An aspartate sits at the end of a helix in the MTTase N-terminal domain of RimO, the ribosomal protein uS12 methylthiotransferase of Lawsonia intracellularis. Beside it lie a hydrophobic patch and a loop carrying a proline and more acidic residues. Here we compare variants of a nanobody designed against that surface.

The target: LRCHAISLGCPKNRVDTERLLGSLGIPLTFIDYPNNADFVFINTCSFIHTAVQESVNTILQLVADVEELSEKPFIIVAGCFVGRYGEKILKKDIPEVDLWLDNKEIESWNEQILLALN

The starting nanobody: QVQLQESGGGLVQPGSSLRLSCAASGFDFDDYNMHWVRQAPGKGPEWVSIIFSLIGLPNYATSVKGRFSISRDNPSKTLYLQMNSLRPEDSAVYYCAREEYTEDGGRTRRVLPYRGQGTQVTVSS

Modelled complex:
Amino acid sequence: LRCHAISLGCPKNRVDTERLLGSLGIPLTFIDYPNNADFVFINTCSFIHTAVQESVNTILQLVADVEELSEKPFIIVAGCFVGRYGEKILKKDIPEVDLWLDNKEIESWNEQILLALN
Amino acid sequence: QVQLQESGGGLVQPGSSLRLSCAASGFDFDDYNMHWVRQAPGKGPEWVSIIFSLIGLPNYATSVKGRFSISRDNPSKTLYLQMNSLRPEDSAVYYCAREEYTEDGGRTRRVLPYRGQGTQVTVSS
Repeated sequence: LRCHAISLGCPKNRVDTERLLGSLGIPLTFIDYPNNADFVFINTCSFIHTAVQESVNTILQLVADVEELSEKPFIIVAGCFVGRYGEKILKKDIPEVDLWLDNKEIESWNEQILLALN
Repeated sequence: QVQLQESGGGLVQPGSSLRLSCAASGFDFDDYNMHWVRQAPGKGPEWVSIIFSLIGLPNYATSVKGRFSISRDNPSKTLYLQMNSLRPEDSAVYYCAREEYTEDGGRTRRVLPYRGQGTQVTVSS
């Protein structure tokens, strides 16, 4: 599977994202653009209040970038932004995202990702 | 019945500011993300901005970021667009819009089928 990963915040967050996705036990190729990706993974950070707006901007830019693609990737958004608002609110306001992963459930992210991609 | 009415446009000089308003009725305004879209003569519609209903945060087209500010007042069912540092290329009819969702190829897609009559903004030296 081809994955486009976006990590907000520090370089440690990028490393943590790649370690998580590498632990899925499926062959992944990381690519630099959403074109031809099977899925996109956005790891949000909301350590400071400005990160909330950055998360919204990043998610909507990704949604806009893939809107014109003939094959739209599966869109996964994870992290503290999800924990802040909750899946119910986020599904209503941004229905283009396919899977929301709450940071409080990080122990189950692998399971949820594998179920959604299957 | 969804009703949207824009106002506040006018003829102004470059560098001026204008504030547009949109009065909404016929639906639960508080429950919907709201948008501004503009259309210049001979061109297709251009998306300008969104403000989320529940999240409450805005997002902007690159062409207006830093100059325009979207806001809403849910008690008065009114959407606003503050336009600063206006340029001739901002000249257009401005519409407020309410989104709907449709499915396209198994994916949810945002569309903007509801808008008002529009308000003309003309920026001319």

All structures and binding outcomes here are computed, so experiments could tell a different story. Numbering runs sequentially along each chain and follows no antibody scheme.

At the start, the binder's N33 (CDR1), S53, L54 and I55 (CDR2) and R110 (CDR3) hydrogen-bond to that aspartate, D93. Binder F52, I55 and L57 cover the hydrophobic patch, while CDR3 lies over target P95 and pairs arginines with target E67, E96 and D98. Each round mutates the best design so far, the incumbent.

## Round 1: D31E/G56R/P113A

After D31E/G56R/P113A, the binder is predicted to hold the target more loosely than the incumbent does. The longer E31 gains a salt bridge with target K92, but binder I55 stops packing against target L90, D93 and I94. Neither R56 nor A113 settles against the target, so any harm from them is presumably indirect.

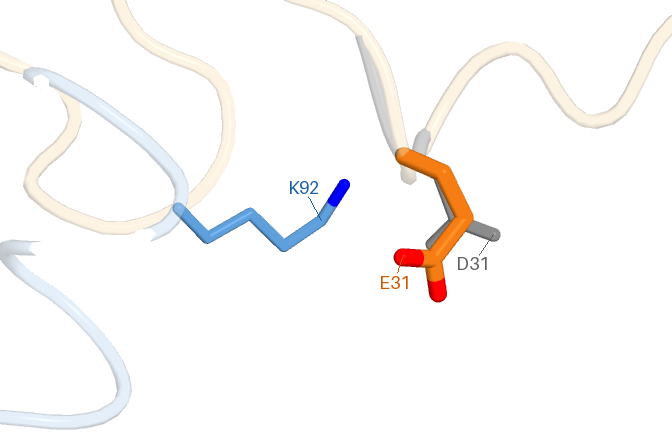
D31E beside target K92, with the old side chain gray, the new one orange and the target blue. The close-ups each come from a single predicted structure, whose polar contacts are dashed; the text goes by what most predictions agree on, which may be fewer bonds.

## Round 2: F52V/S53Q/R109K

Applied to the incumbent, F52V/S53Q/R109K strongly disfavors predicted binding. The binder's phenylalanine spans target V56, L60, D93 and I94, whereas valine reaches only D93. S53Q gives up a hydrogen bond to D93, and R109K loses the salt bridge with target E67. Any of these losses could contribute.

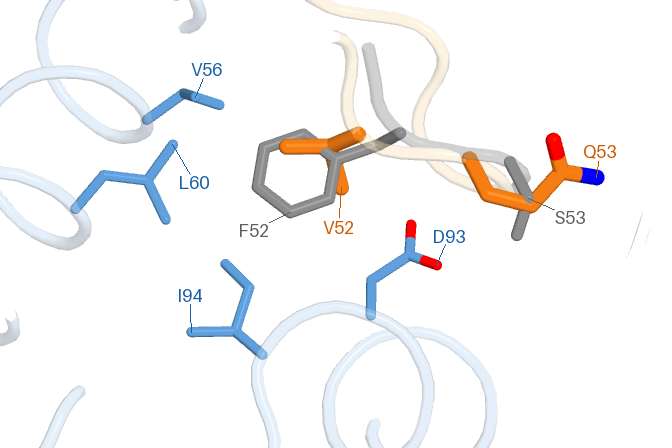
F52V/S53Q with target V56, L60, D93 and I94.

## Round 3: I55Y/Y101D/T108H

I55Y/Y101D/T108H is expected to make the binder far less potent than the incumbent. No reliable pose emerges, so the new contacts are unknown. Tyrosine may be too bulky for the isoleucine's place among target Y85, L90 and I94, though the other mutations also replace side chains resting on target P95.

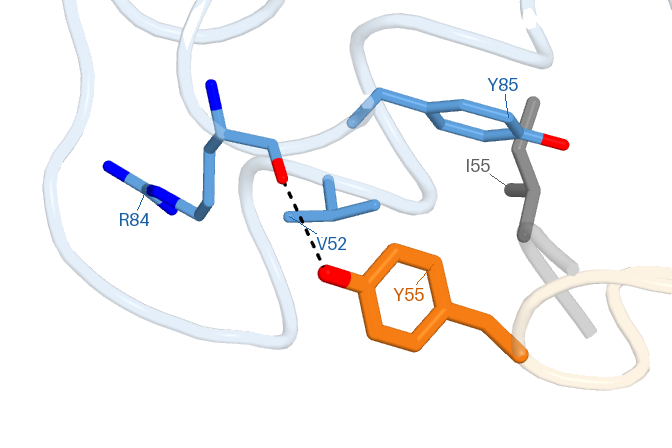
I55Y with target V52, R84 and Y85, the old binder laid onto the new pose.

## Round 4: Y101K/E103I/T108S

Relative to the incumbent, Y101K/E103I/T108S seems to leave modelled complex formation about unchanged. Binder K101 and S108 both keep contact with target P95, K101 adds a hydrogen bond to the backbone of target K92, and I103 makes no lasting contact. Position 101 apparently needs no aromatic ring. A tie leaves the incumbent in place.

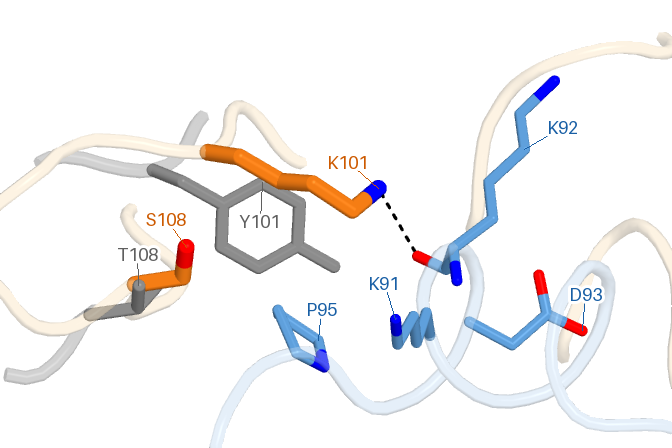
Y101K/T108S with target K91, K92, D93 and P95.

## Round 5: L54K/Y101L/R107I

With L54K/Y101L/R107I, predicted binding holds steady against the incumbent. K54 preserves leucine's contacts, plausibly because lysine has a long hydrocarbon stem and the bond to target D93 comes from the backbone. L101 still covers target P95. R107I removes a salt bridge with target D98 and hydrogen bonds to the target backbone, suggesting these are dispensable here.

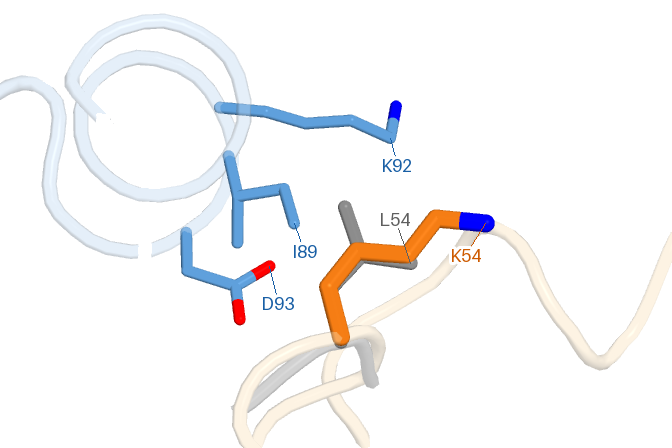
L54K with target I89, K92 and D93.

## Round 6: N59Y/Y101D/R109Y

After N59Y/Y101D/R109Y, the modelled grip is looser than the incumbent's. Binder Y59 trades a hydrogen bond with target N57 for bonding to Q61, and Y109 trades the salt bridge with target E67 for contact with K72. Binder I55 loses packing too. D101 still touches target P95, but its charge may suit this acidic neighborhood poorly.

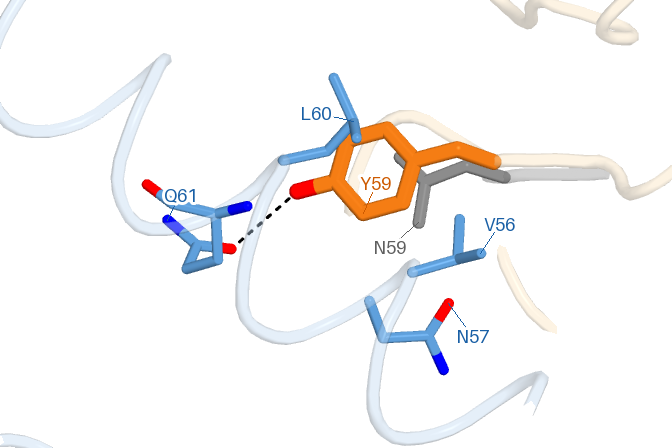
N59Y with target V56, N57, L60 and Q61.

## Round 7: F52R/L54K/Y101M

Applied to the incumbent, F52R/L54K/Y101M heavily disfavors computed binding. R52 finds a salt bridge with target E96, but the pose shifts, and binder I55 and L57 lose hydrophobic contacts. Since L54K is tolerated in round 5 and M101 stays on target P95, the likeliest culprit is the charge brought into the hydrophobic patch.

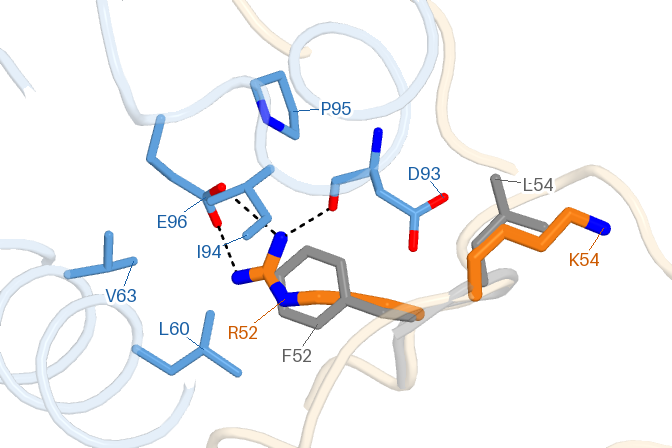
F52R/L54K with target L60, D93, I94 and E96, the old binder laid onto the new pose.

## Round 8: L57E/Y101T/D104I

L57E/Y101T/D104I is predicted to make the binder less potent than the incumbent. Glutamate keeps leucine's contact with target V52 but loses V56, and a carboxylate is probably a poor partner for valines. Next door, binder P58 loses its backbone hydrogen bond to target Q53. T101 stays on target P95, while I104 has no stable partner.

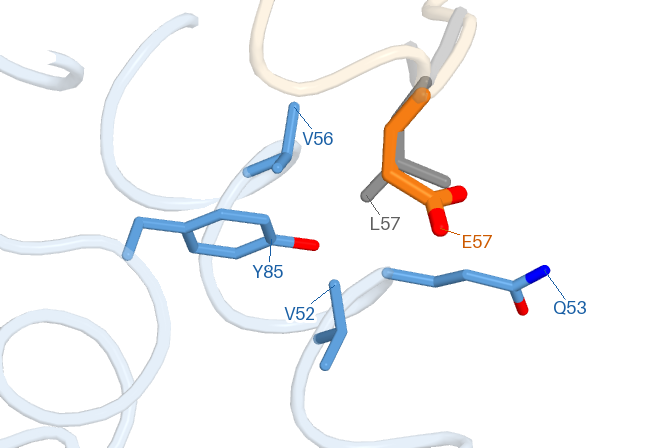
L57E with target V52, Q53, V56 and Y85.

## Round 9: N33Y/F52K

Relative to the incumbent, N33Y/F52K seems to sharply disfavor modelled complex formation. The binder cannot be placed with confidence. One mutation removes the amide that bonds to the backbone of target D93, and the other replaces a hydrophobic ring with a charged chain. Either could be responsible.

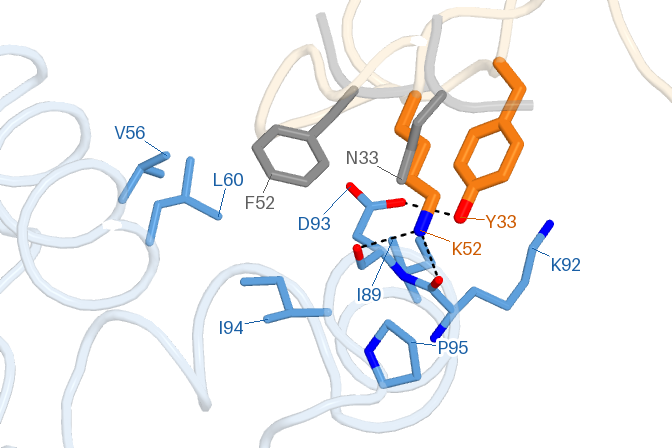
N33Y/F52K with target V56, L60, D93 and I94.

## Round 10: F52N/L54Y/R110K

With F52N/L54Y/R110K, predicted binding falls far below the incumbent's, and the pose is uncertain. Each replaced residue contacts target D93, so the damage may be shared. Asparagine offers little of phenylalanine's nonpolar surface, and lysine lacks arginine's broad hydrogen-bonding head.

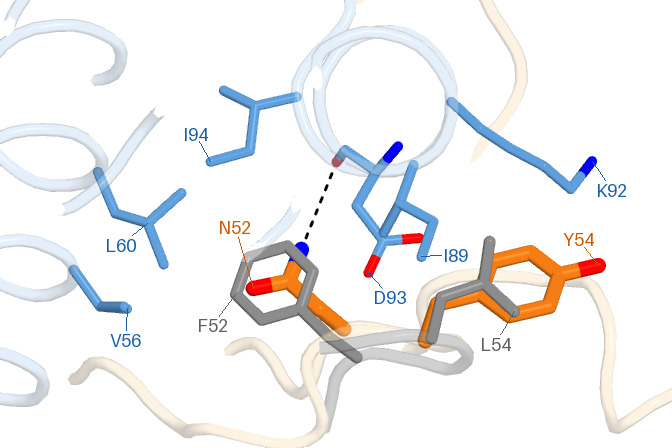
F52N/L54Y with target V56, L60, I89, K92, D93 and I94.

## Round 11: F52L/P58A/T108N

After F52L/P58A/T108N, the binder is predicted to hold on more tightly than the incumbent does, and all three mutations carry forward. N108 keeps packing against target P95 and adds a hydrogen bond to its backbone, a plausible source of the gain. A58 retains the backbone bond to target Q53.

L52 stays hydrophobic but packs only against target D93 here, just as valine does in round 2. The contacts therefore don't explain why leucine seems acceptable.

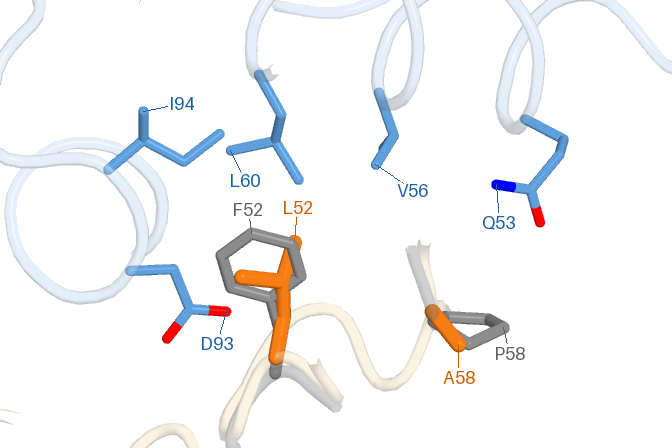
F52L/P58A with target Q53, V56, L60, D93 and I94.

## Round 12: S53A/Y101T

Applied to the new incumbent, S53A/Y101T favors predicted binding, and both mutations are kept. Alanine gives up serine's hydrogen bond to target D93, while threonine takes over tyrosine's place against target P95. These contacts offer no clear reason for the gain, but they suggest that the serine's bond is optional.

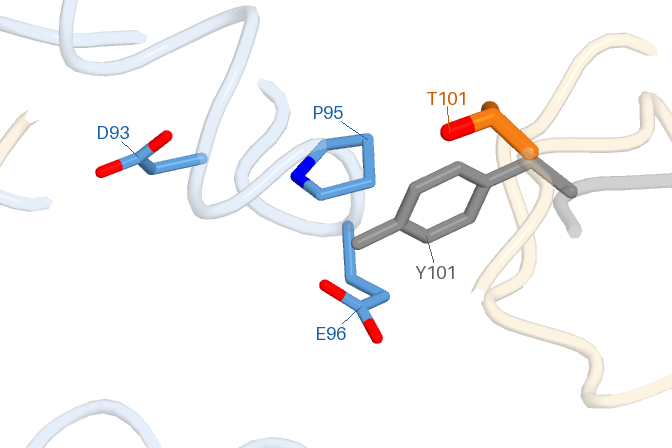
Y101T with target D93, P95 and E96.

## Round 13: A53Q/L57N/R110K

A53Q/L57N/R110K is expected to leave the binder far less potent than the incumbent. The glutamine only grazes target K92 and D93, and the polar asparagine loses leucine's packing against target V52 and Q53. K110 keeps the salt bridge with target E96 but drops the bond to the D93 backbone, hinting that charge alone is not enough there.

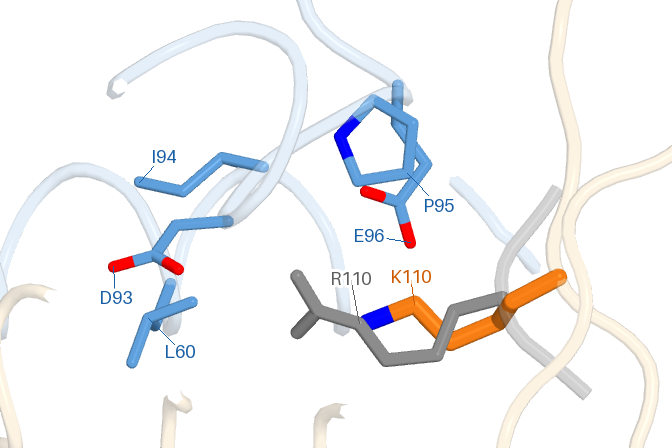
R110K with target L60, D93, I94, P95 and E96.

## Round 14: A53S/A58P/N108L

Relative to the incumbent, A53S/A58P/N108L seems to leave computed complex formation much the same, so none is kept. Binder S53 regains its hydrogen bond to target D93, and P58 still bonds to target Q53. L108 rests on target P95 without asparagine's hydrogen bond. The effects may be small, or they may cancel.

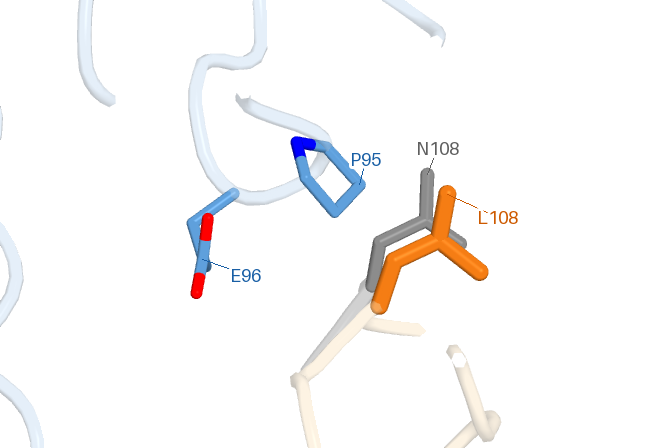
N108L with target P95 and E96.

## Round 15: R107E/N108W/R110W

With R107E/N108W/R110W, predicted binding deteriorates steeply against the incumbent, leaving no trustworthy pose. The arginines that pair with target D98 and E96 are gone, and CDR3 instead offers this acidic loop a negative charge and bulky rings. Repulsion and crowding are both plausible.

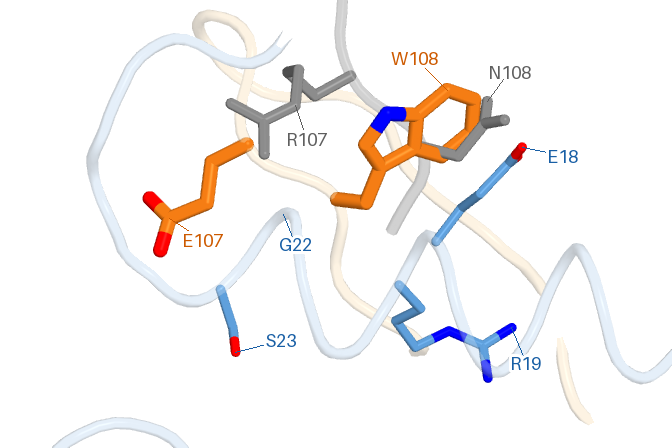
R107E/N108W with target E18, R19, G22 and S23, the old binder laid onto the new pose.

## Round 16: L52F/A53S/G56R

After L52F/A53S/G56R, the binder is modelled to hold on more loosely than the incumbent does. F52 and S53 recover their original contacts, yet binder I55 loses packing against target D93, and L57 against target V52. As in round 1, R56 finds no lasting partner. The CDR2 loop may need glycine's flexibility here, although neither round isolates G56R.

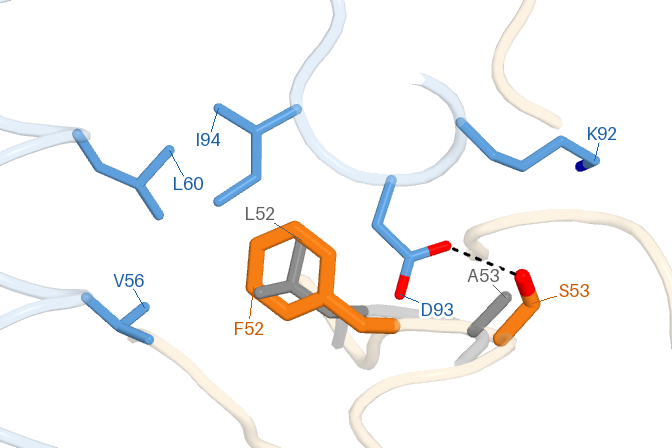
L52F/A53S with target V56, L60, K92, D93 and I94.

## Round 17: L54N/E99D/D104V

Applied to the incumbent, L54N/E99D/D104V slightly favors predicted binding, and all three mutations carry forward. N54 gives up packing against target K92 but keeps I89 and adds a side-chain hydrogen bond to D93 alongside the backbone one. An amide donor suits a carboxylate, which may explain the small gain. Binder D99 and V104 make no persistent contact, though they could act indirectly.

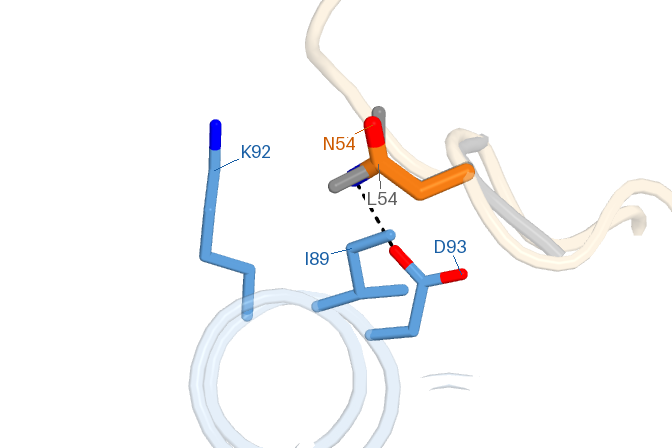
L54N with target I89, K92 and D93.

## Round 18: N33Y/A53Y/N108I

N33Y/A53Y/N108I is predicted to make the binder much less potent than the incumbent, with a pose too uncertain to interpret. It removes the asparagines that bond to the target backbone at D93 and P95, and introduces large rings where there may be little room around D93.

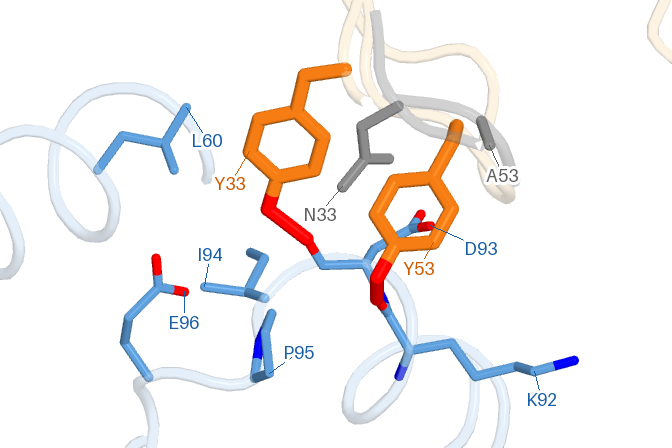
N33Y/A53Y with target K92, D93, I94 and P95.

## Round 19: L52R/L57I/R109Y

Relative to the incumbent, L52R/L57I/R109Y seems to strongly disfavor modelled complex formation. With no dependable pose, the old contacts are the only guide. A charge again arrives beside the hydrophobic patch, isoleucine reshapes the side chain lying on target V52, Q53 and V56, and tyrosine cannot form the salt bridge with target E67.

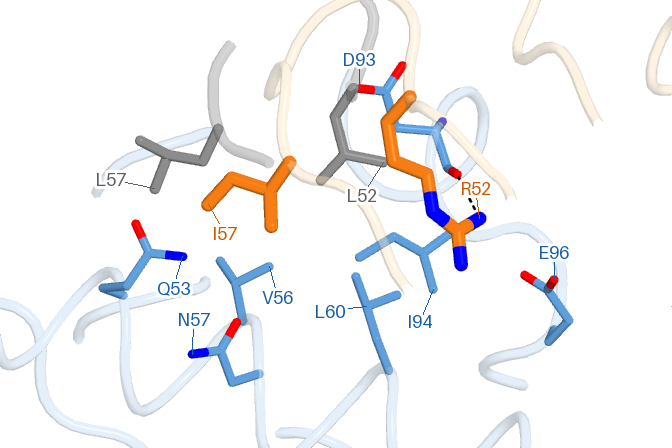
L52R/L57I with target Q53, V56, L60, D93 and I94.

## What this target wants

The best design comes from round 17 and is predicted to bind far better than the start. It carries F52L/S53A/L54N/P58A/E99D/Y101T/D104V/T108N.

Its sequence: QVQLQESGGGLVQPGSSLRLSCAASGFDFDDYNMHWVRQAPGKGPEWVSIILANIGLANYATSVKGRFSISRDNPSKTLYLQMNSLRPEDSAVYYCARDETTEVGGRNRRVLPYRGQGTQVTVSS

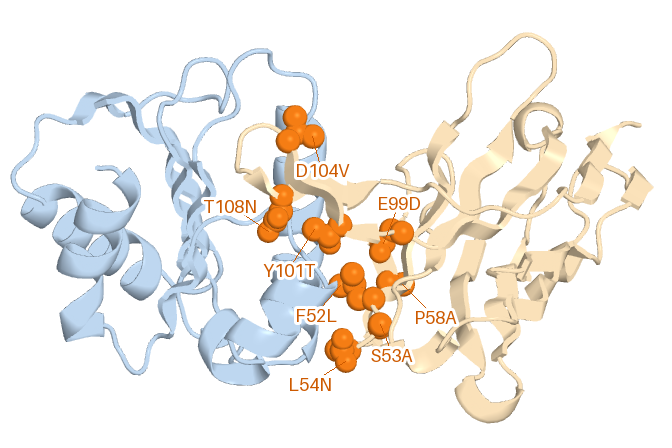
The final complex, with the target pale blue, the binder pale orange and the side chains that differ from the start as orange spheres.

The predictions favor a binder that surrounds target D93 with hydrogen bonds, from the side chains of N33, N54 and R110 and the backbone at 54 and 55. Alongside, they favor hydrophobic CDR2 side chains: leucine at 52, isoleucine at 55 against target Y85, L90 and I94, and leucine at 57 against target V52 and V56. Binder position 53 does best small, as alanine or serine, and 56 as glycine.

In CDR3, they favor arginines at 109 and 110 facing target E67 and E96, while R107 appears more replaceable. Binder positions 101 and 108 can cover target P95 with several side chains, threonine and asparagine being the pair in the best design.

Because the mutations always come in groups, each preference is an inference. With that caution, the predictions argue against charged or polar residues at binder positions 52 and 57, bulky ones at 33, 53, 55 and 56, acidic ones at 101 and 107, and replacing R110, even with lysine.